Interviewer: The target is an AlpA family transcriptional regulator from Comamonadaceae.

Target sequence: MQLHPTARQFDALPDEGLIRLAQLVASPKNPAAPVPISASSLWRMVKAGTFPAPLKLGAKTTCWRVADVRRWLAQQEVA

Starting nanobody, numbered sequentially along the chain: QVQLQESGGGLVQAGGSLRLSCAASGSDGRIFYMGWYRQAPGKEREQVAGIFKSGNTNYADSVKGRFTISRDNDTVYLQMNSLKPEDTAVYYCAAAQRLRDSPGQYTLYWGQGTQVTVSS

Designer: All the structures and binding outcomes here are computed, and none is measured.

Interviewer: What happens with F32N in the nanobody's CDR1 and S54M in CDR2?

Designer: The variant ranks far worse, and no reliable binding geometry emerges. In the parent sequence, F32 rests against the target's P36 and E77, while S54 hydrogen-bonds to the target's Q76, including a backbone-to-backbone bond. Losing an aromatic surface or crowding a small polar site could each be responsible.

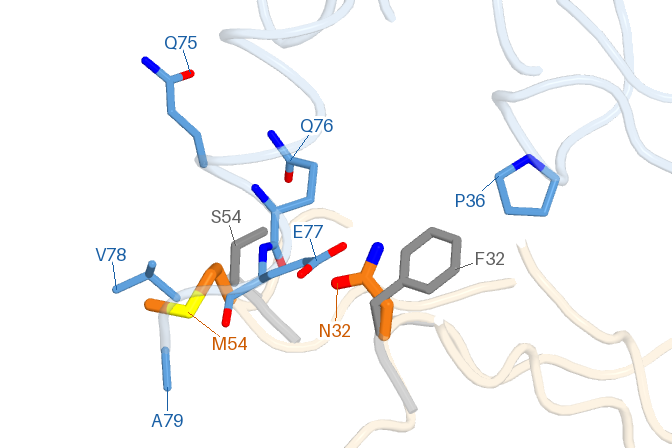
S54M and F32N overlaid on the parent's pose near target P36, Q76 and E77, with old side chains gray, new ones orange and target residues blue. In every panel, a dashed line is a polar contact in that particular model; the text counts only contacts that most of the models share.

Interviewer: And N58I, in CDR2?

Designer: Predicted affinity is lower. Isoleucine keeps asparagine's contacts with the target's S41 and M45 and adds I37, while the binder's S102 gains a hydrogen bond to target D11. Those gains don't explain the decline, though a polar side chain may simply suit the neighborhood of S41 better.

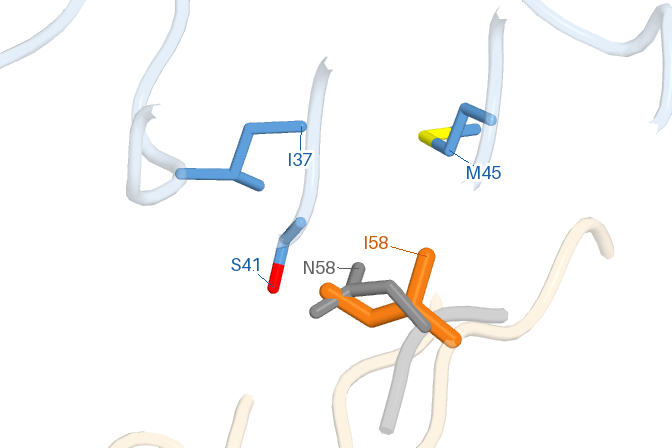
N58I with target I37, S41 and M45.

Interviewer: How about S54D with G104L in CDR3?

Designer: The modelled interface deteriorates sharply, leaving the nanobody's placement uncertain. Serine's bonds to target Q76 are again at stake, as is the hydrogen bond from the G104 backbone to target D11. Aspartate introduces a charge and leucine restricts a flexible backbone, but their effects can't be separated.

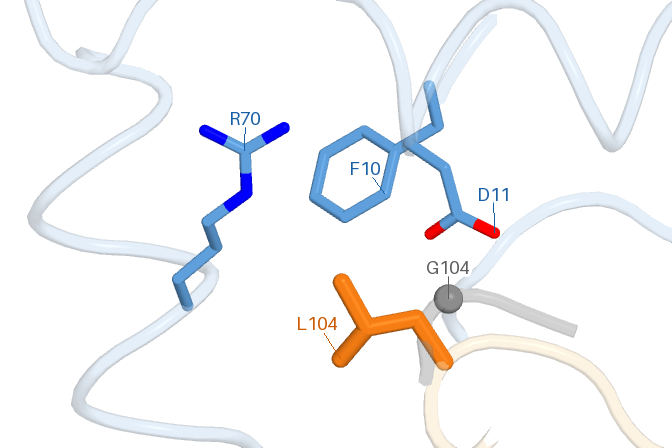
G104L overlaid on the parent's pose near target F10, D11 and R70.

Interviewer: What does S54L do alongside N56Q, both in CDR2?

Designer: This pair is predicted to impair binding severely, with no dependable pose to inspect. Both original residues hydrogen-bond to the target's Q76. Leucine has no side-chain hydroxyl and glutamine holds its amide farther out, so either might upset that arrangement.

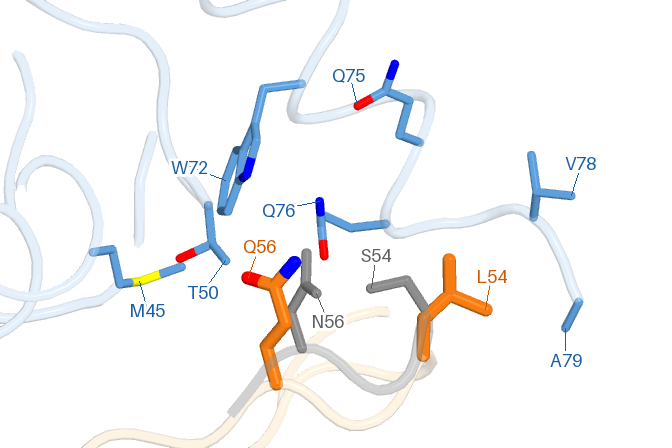
S54L and N56Q with target M45, T50, W72, Q75 and Q76.

Interviewer: Does K53I, in the same loop, make a difference?

Designer: The ranking stays about level. Isoleucine touches the target's E77, as lysine does, and reaches A79, but the backbone hydrogen bond to Q76 disappears. Small packing gains may offset that loss, and the positive charge seems dispensable. The parent keeps its lysine.

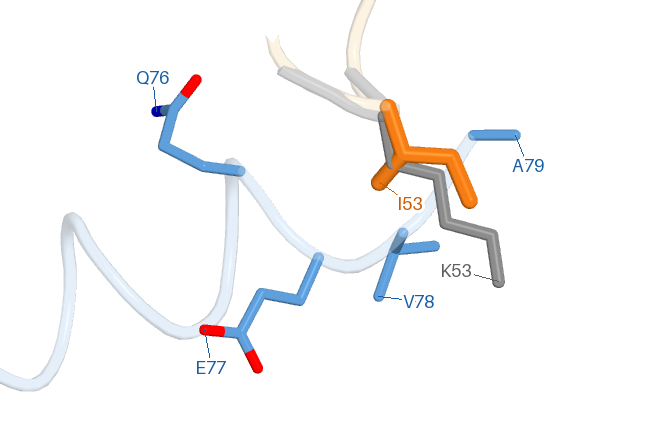
K53I with target Q76, E77, V78 and A79.

Interviewer: And T57I, also in CDR2?

Designer: Predicted affinity is essentially unchanged. Threonine only grazes the target's M45, and isoleucine makes no lasting contact, so the extra hydrophobic surface apparently has nothing to cover. The replacement isn't kept.

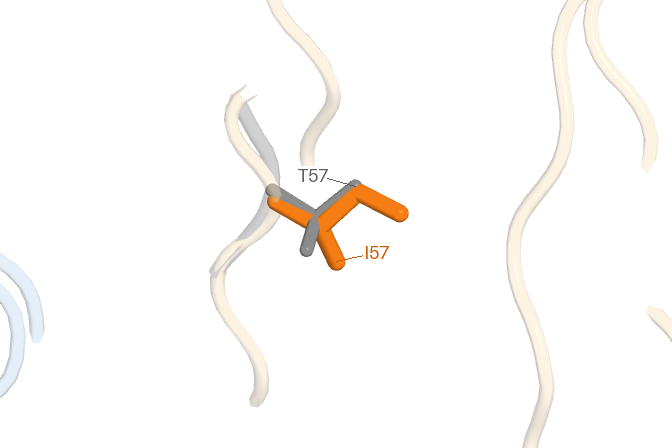
T57I, with no target residue near enough to be drawn.

Interviewer: What comes of Y33W in CDR1 with Y106I in CDR3?

Designer: The variant ranks better and becomes the parent sequence. Tryptophan lies against the target's P36 and I37, as tyrosine did, and its broader ring plausibly covers that nonpolar patch more fully. I106 still meets P36, but gives up tyrosine's contact with P34 and its hydrogen bond to the A33 backbone.

The binder's other contacts shift too. Framework Q47 trades hydrogen bonds to target S38 and S41 for one to the P36 backbone, F52 leaves target M45, and N58 gains contact with target I37 and a hydrogen bond to S41. Neither replacement can take the credit alone.

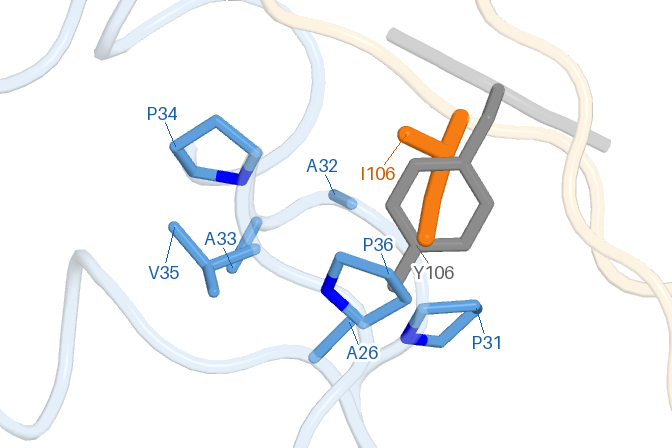
Y106I with target A33, P34, V35 and P36.

Interviewer: With those in place, how do K53R and the CDR3 replacement P103S fare?

Designer: Together they are predicted to impair binding. Arginine touches the target's E77 just as lysine does. Proline brushes target D11, and serine brushes D11 and Q9. So little changes that the contacts offer no explanation, although removing proline could loosen the loop.

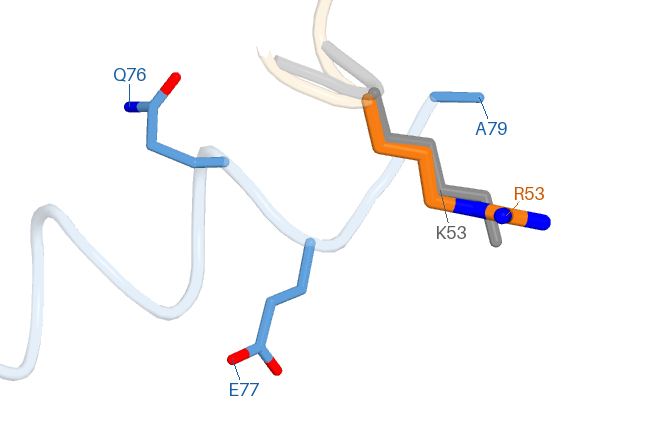
K53R with target Q76, E77 and A79.

Interviewer: What about N58H with L108G in CDR3?

Designer: That variant ranks worse. Histidine keeps the target's I37 and picks up M45, but loses asparagine's contact and hydrogen bond with S41. Glycine drops leucine's faint touch on target P31 and may make CDR3 floppier. Either could outweigh the easing of a like-charge approach between binder K64 and target R44.

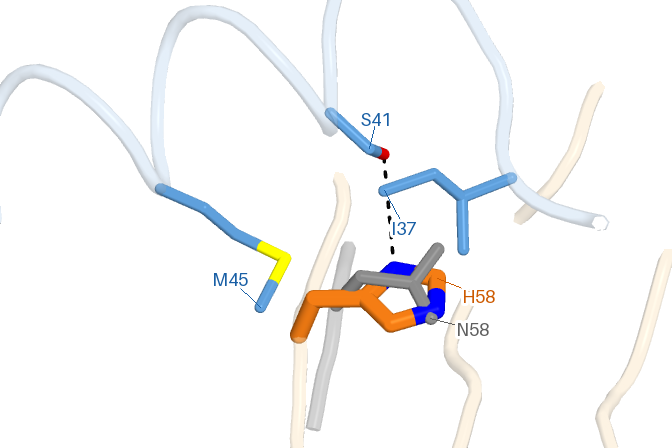
N58H with target I37, S41 and M45.

Interviewer: Suppose K53R is paired with A96V in CDR3?

Designer: There is no appreciable change in predicted affinity. Arginine now forms a salt bridge with the target's E77 and a hydrogen bond to its backbone, and valine sits against P36 as alanine does. However, binder N58 loses its bond to target S41, and I106 moves from target P36 to A32. Gains and losses may cancel, and the parent stands.

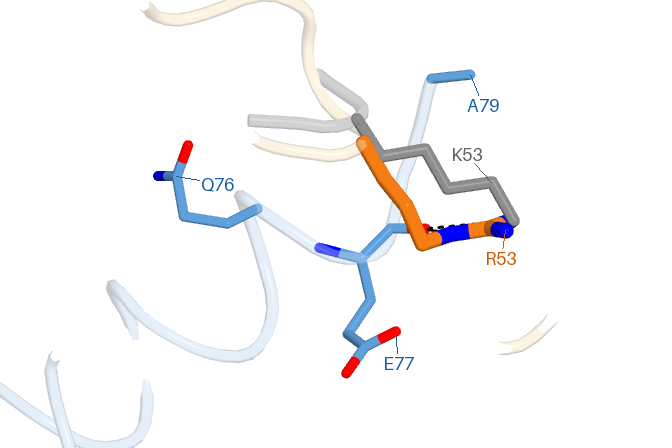
K53R with target Q76, E77 and A79.

Interviewer: How does Q105E, in CDR3, turn out?

Designer: The modelled interface deteriorates. Glutamine lightly contacts the target's A7, R8, D11 and A32, whereas glutamate settles against R8 and forms a salt bridge. That looks favorable, but charged groups pay to shed water, and the acidic D11 is nearby. Those costs may exceed the benefit.

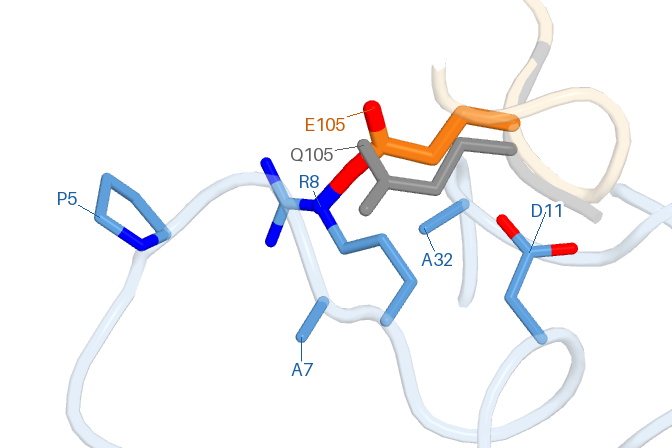
Q105E with target A7, R8, D11 and A32.

Interviewer: And K53R by itself?

Designer: It ranks about the same as the parent and isn't adopted. Arginine retains the contact with target E77 and adds a hydrogen bond to its backbone, while binder F32 gains contact with target Q76. This neutrality suggests that P103S is the costly half of the earlier pair, though serine is never tried alone.

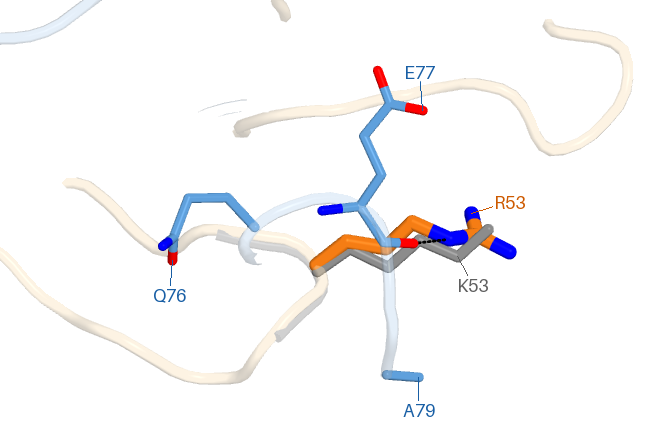
K53R alone, with target Q76, E77 and A79.

Interviewer: What if N58H comes with T107Y in CDR3?

Designer: Predicted affinity falls. Here histidine preserves asparagine's contacts with the target's I37 and S41, hydrogen bond included. Tyrosine just skims target L3, where threonine has no stable partner. The contacts don't account for the decline, and a lost S41 bond can't be the common explanation for both histidine variants.

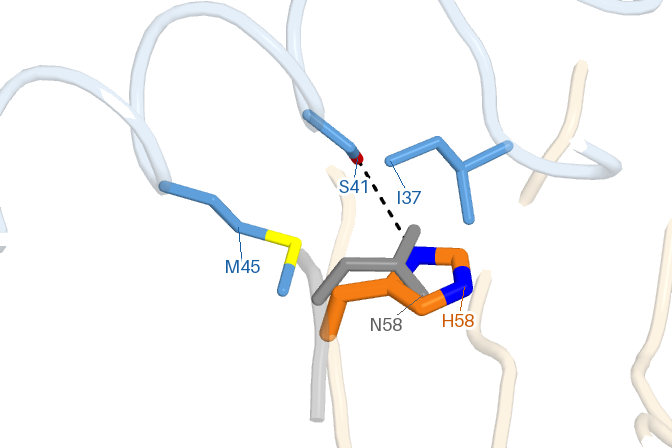
N58H with target I37, S41 and M45.

Interviewer: What is the effect of P103N?

Designer: It is predicted to impair binding. Where proline hardly reaches the target's D11, asparagine contacts D11 and R70 and hydrogen-bonds to D11 through its backbone. The binder's Q105 adds another backbone bond to D11. Since both variants lacking this proline rank worse, its rigidity may be worth more than the added contacts.

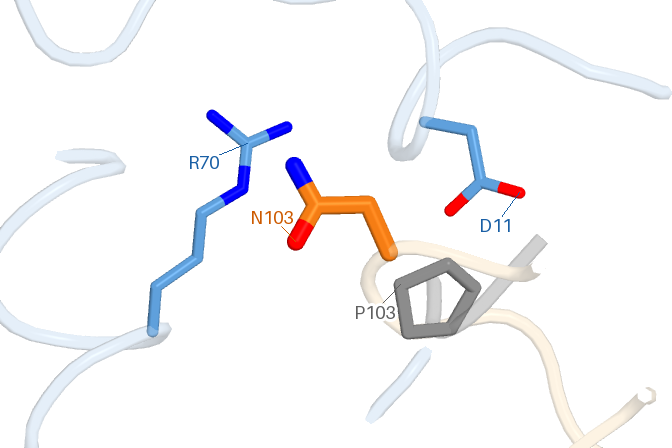
P103N with target D11 and R70.

Interviewer: How about S54T and Y59H, both in CDR2?

Designer: They rank far worse. Threonine still touches the target's Q76, but serine's hydrogen bonds to it vanish, and binder K53 loses target E77. At binder position 59, the backbone hydrogen bond switches from target S41 to R44. Even one extra methyl group may crowd position 54. Every variant replacing that serine fares very poorly, although each carries a second replacement.

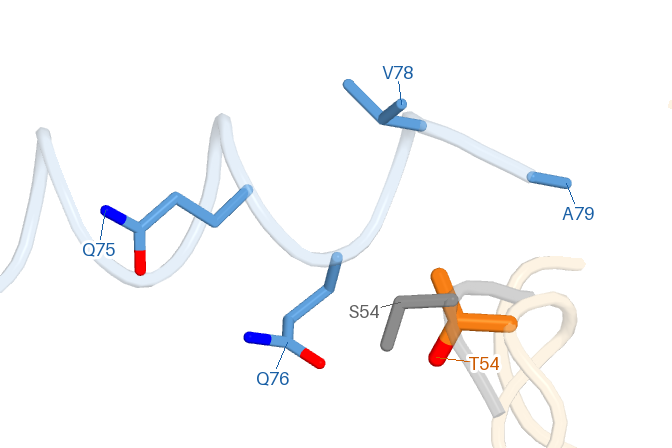
S54T with target Q75, Q76, V78 and A79.

Interviewer: And N56L, in CDR2?

Designer: The modelled interface improves, and the replacement is kept. In the current parent, asparagine has only glancing contacts with the target's M45, T50, W72 and Q76, without the hydrogen bond it made at the start. Leucine nestles against M45, T50 and W72. A nonpolar side chain probably suits this largely hydrophobic patch better than an unpaired amide.

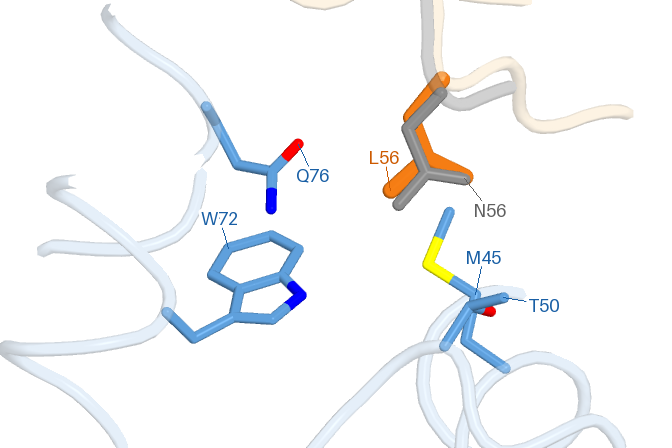
N56L with target M45, T50, W72 and Q76.

Interviewer: Which design comes out best overall?

Designer: The one carrying Y33W, Y106I and N56L. It ranks far better than the starting nanobody, and its predicted interface is moderately confident.

Final sequence: QVQLQESGGGLVQAGGSLRLSCAASGSDGRIFWMGWYRQAPGKEREQVAGIFKSGLTNYADSVKGRFTISRDNDTVYLQMNSLKPEDTAVYYCAAAQRLRDSPGQITLYWGQGTQVTVSS

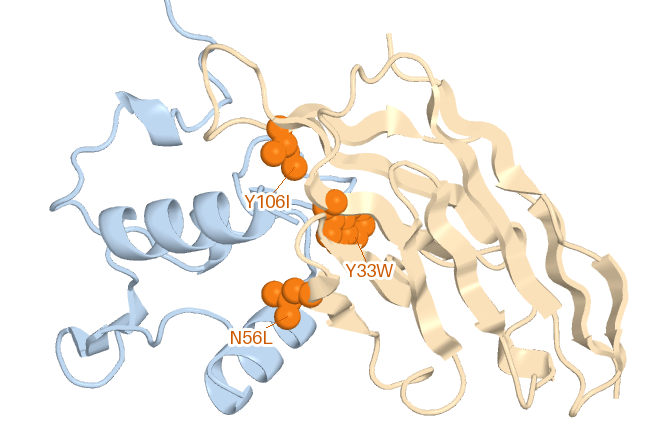
The final complex, with the target pale blue, the binder pale orange and the side chains that differ from the start as orange spheres.

Interviewer: What does this target want from a binder?

Designer: The predictions favor nonpolar cover on two target patches. Around P36 and I37, that comes from the binder's aromatic F32, W33 and F52, helped by A96 and I106. Against target M45, T50 and W72, they favor an aliphatic side chain at binder position 56, where leucine gives the only improvement traceable to a single replacement.

Polar contacts surround these patches. The binder's small S54 bonds to target Q76, N58 to S41, Q47 to the backbone of P36 and S38, and the G104 backbone to D11. Binder D61 and R98 form salt bridges with target R44 and E77, respectively, though neither is varied. Binder positions 53 and 57 tolerate the replacements tried, without benefit.

The predictions favor keeping the binder's serine at 54, asparagine at 58 and proline at 103, and avoiding glutamate at 105. They also warn against adding hydrogen bonds or salt bridges for their own sake, since several variants gain them and rank no better.